The binder covers a patch of strands and neighbouring loops on ThiS, a thiamine biosynthesis protein from Eubacterium. Leucines, isoleucines and prolines make up much of this surface, with charged and polar residues among them.

Target sequence: MITIIDPFGNQIQLDFYQGMTTNQALEKAQVIFDRLDIVLMNQERIIPPPFETEVEDKSTIRVLRIVSGG

Starting minibinder, 90 residues: SSPETQRRARKVVKKFKELLEKYSDEELLEIIFKKLGGKSEEKKEQAKVLLLLVNFVANNSKYPSPKVASEGFVDFQESALKIIKMPLNQ

Modelled complex:
Amino acid sequence: MITIIDPFGNQIQLDFYQGMTTNQALEKAQVIFDRLDIVLMNQERIIPPPFETEVEDKSTIRVLRIVSGG
Amino acid sequence: SSPETQRRARKVVKKFKELLEKYSDEELLEIIFKKLGGKSEEKKEQAKVLLLLVNFVANNSKYPSPKVASEGFVDFQESALKIIKMPLNQ
């Protein structure tokens, strides 16, 4: 089980499987990226584009939108 | 990523390493926070994330690998560097 937190704070739970990548998790959660979004695992690890880092079981994947003008 | 994108990425790595040599994490966090407007918890959280980015880029031994250092990610890093380097009212 992994938790996705979208830019609005909504939590989406996904079943974990070995080899699941961050982009697969975000696609399954239907989280829409903006070009200025940063992805963090467990609040401390930057997951860089193209988000191919494998997620850890029981991890939290948070998408943060950095908005300077809005 | 292209050889040009790789060169841009290496410049950003150098600049981010220089920032970490000059400033503590706490000092750099405050600099970024002020550059983002400095007034809200949202801007403080954004500053924390940009500090994580600086540390990722500067301290990741595999960066700038061609796969990770995509044009878009390097564009984002350069934008972050511009924010950090932007003059305040000095």

Every structure and every effect on binding described here is computed, not measured. Each candidate is made from the best design so far, called the reference, and compared with it.

The first candidate carries K17R, in helix 1. The starting design has no reliable placement on the target, so the lysine has no contacts to report. With this mutation, the target is predicted to find the binder an essentially unchanged partner. The placement stays uncertain, and the start remains the reference.

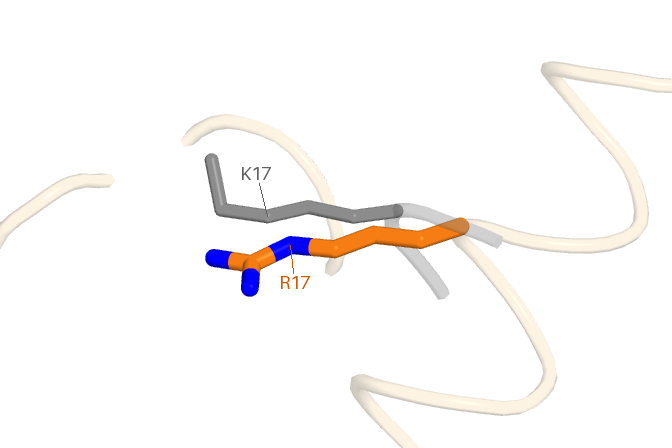
K17R, with the old side chain gray and the new one orange; target residues, blue in close-ups, are too distant to appear here. These views use one predicted model apiece and draw its polar contacts as dashes; the text counts only contacts that most of the models share.

L53K puts a charge in helix 3, replacing a leucine whose contacts are likewise unknown. Here the call is that predicted binding is down. No dependable complex emerges, so contacts cannot explain the loss.

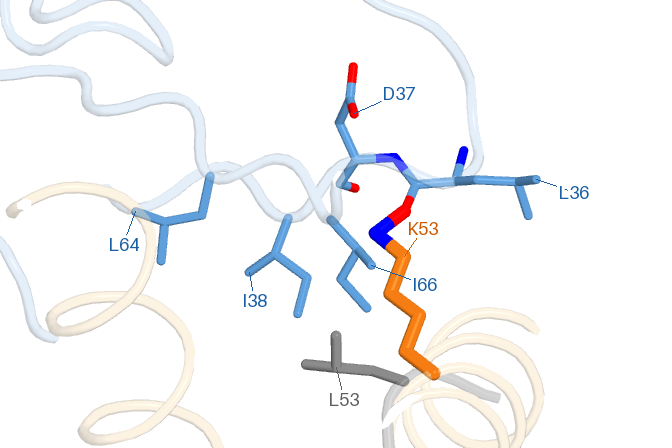
L53K near target L36, D37, I38, L64 and I66, with the old binder laid onto the new pose.

V49A trims a helix 3 valine, also without assignable contacts. In silico, it should raise affinity, and this candidate becomes the reference. The binder now settles into a credible position, with A49 against target I38. A small side chain probably lets the helix approach the strand more closely, and alanine also suits a helix better than valine does.

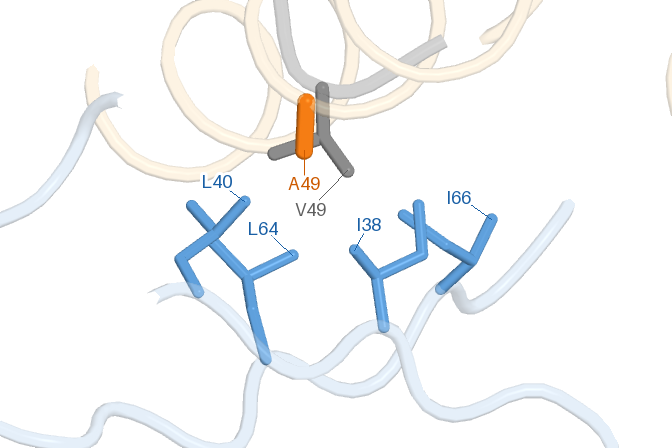
V49A beside target I38, L40, L64 and I66.

F76L changes a helix 4 phenylalanine that lies against target L36, I38 and I66. The target is expected to find this a far tighter partner, so L76 joins A49 in the reference. The leucine keeps target L36 and I38, and binder L50 now reaches I38 too. Removing the bulky ring may let both helices sit more snugly.

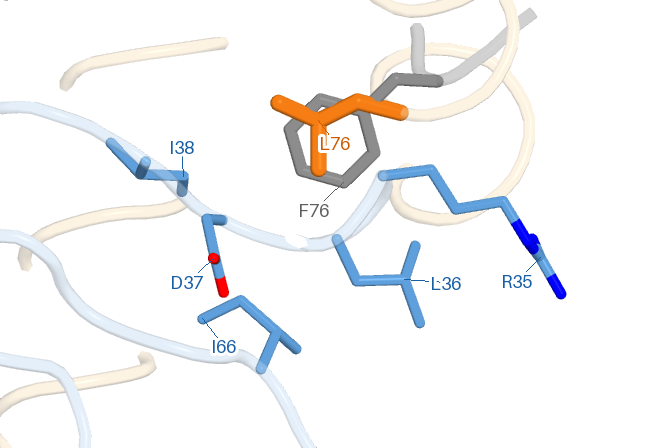
F76L among target R35, L36, D37, I38 and I66.

F73V replaces another helix 4 phenylalanine, this one resting on target P48 and P49. The computed call is that binding is sharply down. The binder can no longer be placed reliably. Aromatic rings stack well on prolines, and valine is probably too short to substitute.

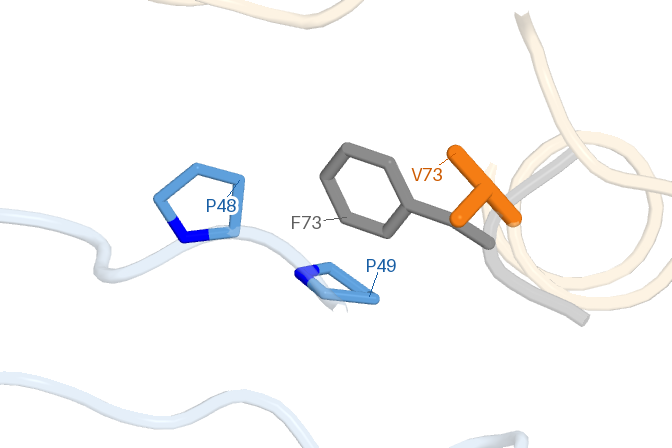
F73V next to target P48 and P49.

V68Y enlarges a binder loop residue that contacts target P48. In silico, this should leave affinity about where it is. The tyrosine only grazes target P49 and P50, so its ring seems to add little useful contact.

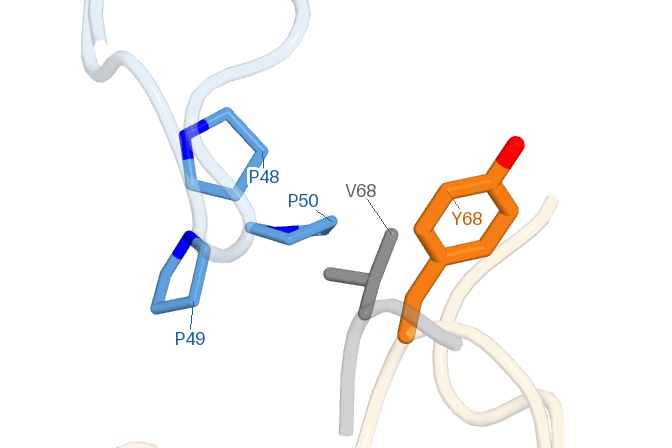
V68Y near target P48, P49 and P50.

L52R and L53W come together in helix 3, where L52 meets target L40, E44 and I46, and L53 meets target I38. The target is predicted to find this a much looser partner. No trustworthy complex remains. A charge among nonpolar residues, an oversized ring, or both could be responsible.

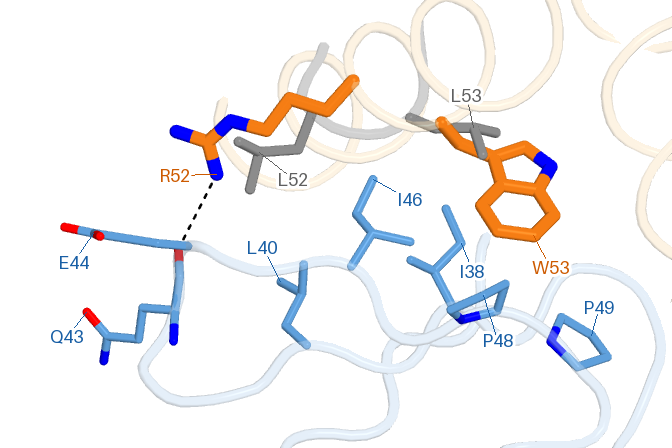
L52R and L53W with target I38, L40, Q43, E44, I46, P48 and P49.

Another candidate pairs V68Y with S79I in helix 4. The valine contacts target P48, while the serine just brushes target L36. The call is that modelled binding is flat. I79 now leans on target L36 and Y68 skims target P49, but the added nonpolar contact brings no evident net benefit.

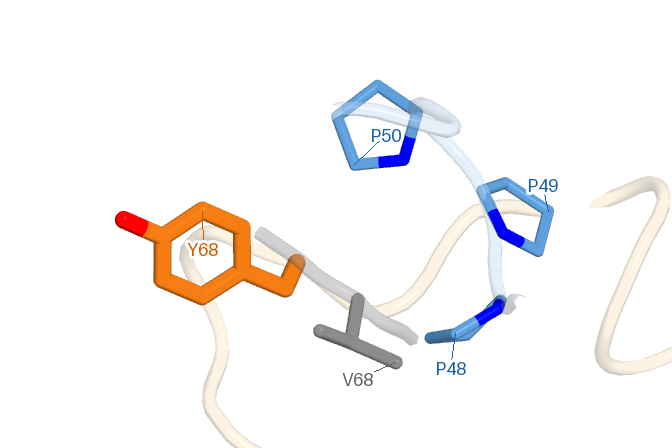
V68Y in the paired candidate, near target P48, P49 and P50.

F56K exchanges a helix 3 ring that covers target I46 and P48 for a lysine. In silico, it should lower affinity greatly. The lysine scarcely reaches target E44, binder L52 loses target L40, and binder V68 loses target P48. Binder L53 gains target I46, and binder Y63 and S70 form hydrogen bonds to the target backbone at I46 and P49, respectively. These gains apparently cannot replace the ring's nonpolar cover.

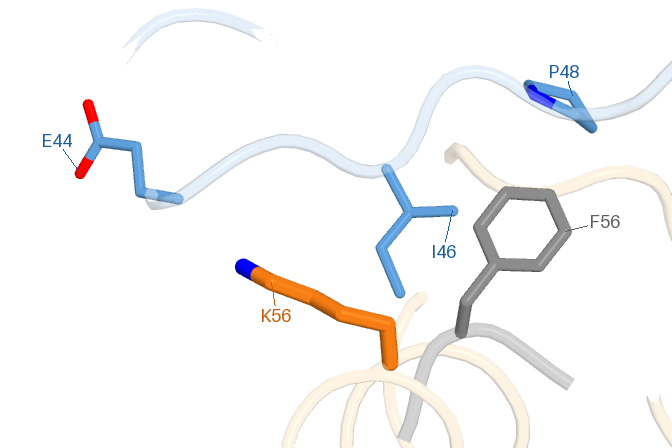
F56K beside target E44, I46 and P48.

E45D and K67H both alter salt-bridging residues. E45, in helix 3, pairs with target R62, while K67, in a loop, pairs with target E52 and touches target P50. The target is expected to find this much the same partner. D45 keeps the salt bridge and also rests against R62, while H67 takes up target P48 as binder V68 leaves it. The changes may each be minor, or they may cancel.

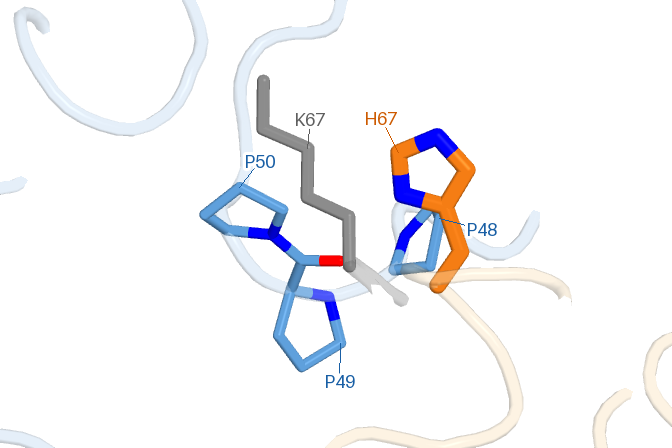
K67H near target P48, P49 and P50, with the old binder laid onto the new pose.

E45P and L53I change the glutamate paired with target R62 and the leucine on target I38. The prediction is that binding is steeply down. P45 has no salt bridge and only brushes target L64, while I53 touches target I38 and I46. Binder S79 closes on target L36, and binder V68 leaves target P48. Proline removes a charge and can distort a helix, making it a likely cause, though neither mutation is tested alone.

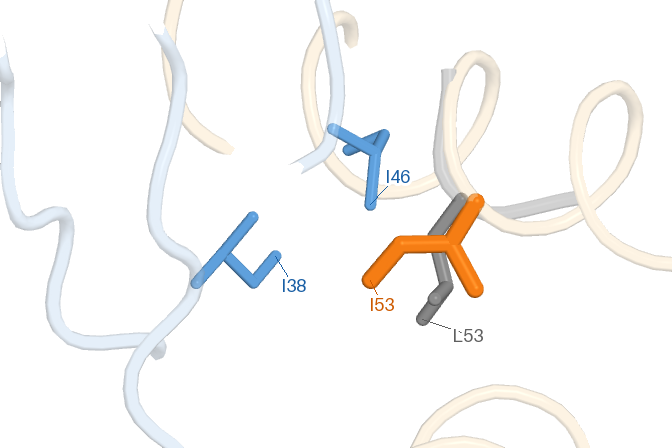
L53I against target I38 and I46.

L53Y, on its own, replaces that same leucine on target I38. In silico, it should lower affinity substantially. The tyrosine reaches target I38 and I46, but binder A49 and L50 come off I38, and the bridge from binder E45 to target R62 breaks. The larger ring probably props helix 3 away from the surface.

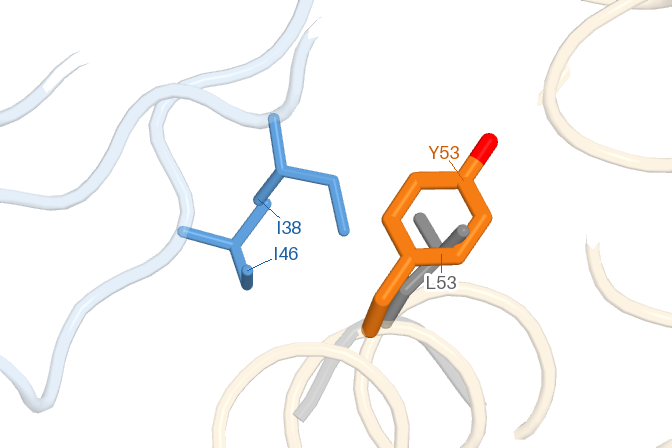
L53Y against target I38 and I46.

L52F and K67N alter the leucine on target L40, E44 and I46 and the lysine on target P50 and E52. The target is predicted to find this a far looser partner. The binder has no convincing placement, so crowding by the ring and loss of the lysine's salt bridge remain only possible explanations.

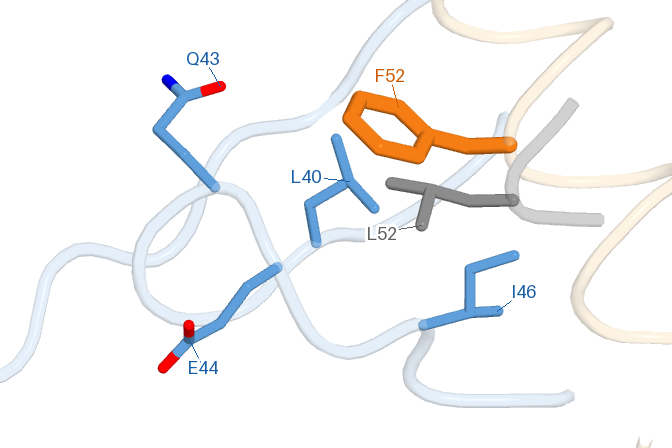
L52F near target L40, Q43, E44 and I46.

L52F is next combined with F73S, changing both the leucine on target L40, E44 and I46 and the ring on target P48 and P49. The computed call is that binding is far down. The binder sits differently, with F52 on target I46, P48 and P49, and S73 on target L64 and I66. The new ring may be claiming the prolines that the old one vacates, at the expense of the overall fit.

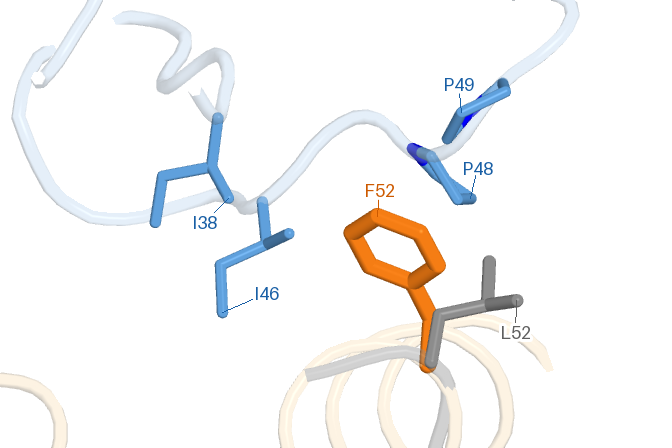
L52F with target I38, I46, P48 and P49, the old binder laid onto the new pose.

S79D puts an acid where the helix 4 serine lightly touches target L36. In silico, it should lower affinity. D79 nevertheless forms a salt bridge with target R35 and contacts L36, while binder V68 loses target P48. The cost of stripping water from a charge beside a leucine may outweigh the new pairing.

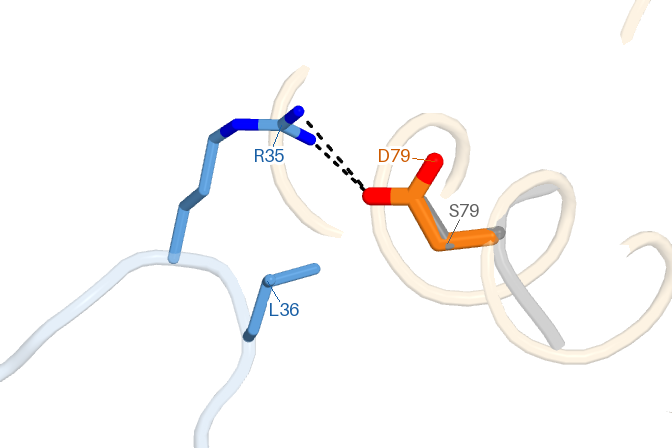
S79D beside target R35 and L36.

Q46L replaces a helix 3 glutamine that lies on target L64 and I66 and hydrogen-bonds to the backbone of target R65. The target is expected to find this an equivalent partner. The leucine keeps L64 and I66 without that bond. Binder L76 gains target I66, and binder K43 loses its hydrogen bond to the backbone of target V67. Better nonpolar contact plausibly balances the polar losses.

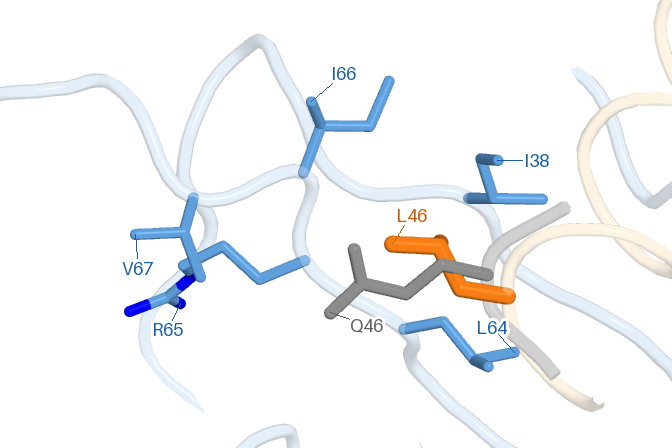
Q46L among target I38, L64, R65, I66 and V67.

L52Y and S70I replace the helix 3 leucine on target L40, E44 and I46 and a loop serine that just reaches target P49. The call is that predicted binding is sharply down. Y52 keeps target E44 and I46 but not L40, while I70 rests on target P49. Binder K43 loses its hydrogen bond to the backbone of target V67, and binder V68 comes off target P48. The tyrosine may be too bulky for the space that leucine fills, though its effect cannot be separated from that of S70I.

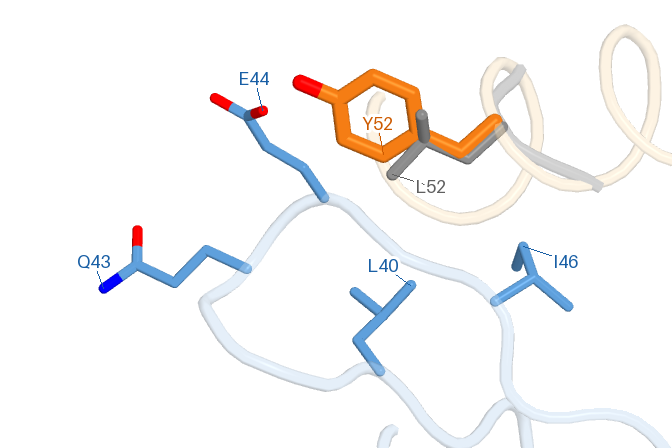
L52Y near target L40, Q43, E44 and I46.

E45D and Q46M change neighbours in helix 3: the glutamate paired with target R62, and the glutamine on target L64, I66 and the R65 backbone. In silico, the pair should raise affinity, and both mutations enter the reference. D45 holds the salt bridge and lies against R62, while M46 runs along target L64, R65 and I66. Binder L53 gains target I46, and binder L76 gains target D37 and I66. Binder K43 gives up its bond to target V67, and binder V68 leaves target P48. Flexible methionine and a shorter acid may allow a closer fit, but neither can be credited alone.

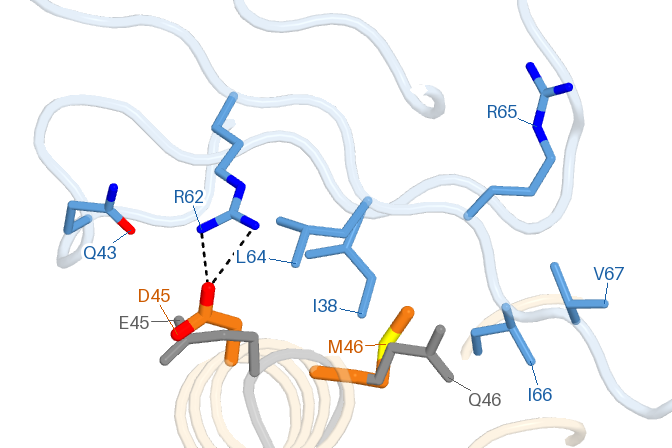
Q46M and E45D among target I38, Q43, R62, L64, R65, I66 and V67.

The overall best is this last candidate, which carries E45D, Q46M, V49A and F76L and is predicted to bind far better than the start, with a confidently modelled interface.

Its sequence: SSPETQRRARKVVKKFKELLEKYSDEELLEIIFKKLGGKSEEKKDMAKALLLLVNFVANNSKYPSPKVASEGFVDLQESALKIIKMPLNQ

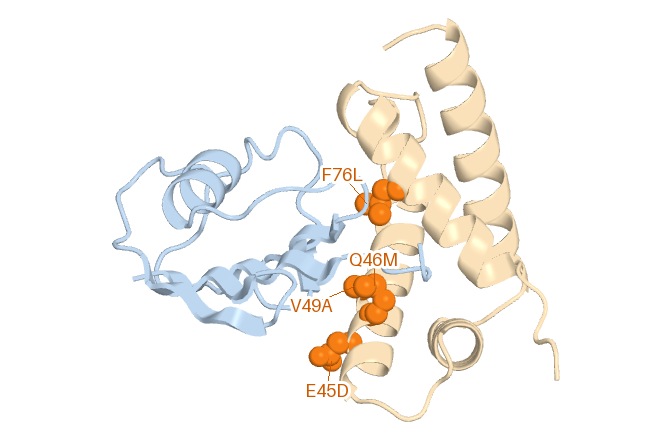
The final complex, with the target pale blue, the binder pale orange and the side chains that differ from the start as orange spheres.

The predictions favor a close-fitting nonpolar face built from binder helices 3 and 4. Around target I38, they prefer modest size: alanine at binder position 49 and leucine at 76, supported by binder L50. Around target I46, leucines at binder positions 52 and 53 fare best, although 52 is only varied alongside other mutations. Target P48 and its neighbours call for aromatic rings at binder positions 56 and 73. Methionine at binder position 46 lies along target L64 to I66, and acids at binder positions 45 and 75 pair with target R62 and R35.

The predictions disfavor positive charges in the nonpolar face, large rings at binder positions 52 and 53, small residues at 73, an acid at 79 and probably proline at 45. A new contact appears to help only when the rest of the interface can stay seated around it.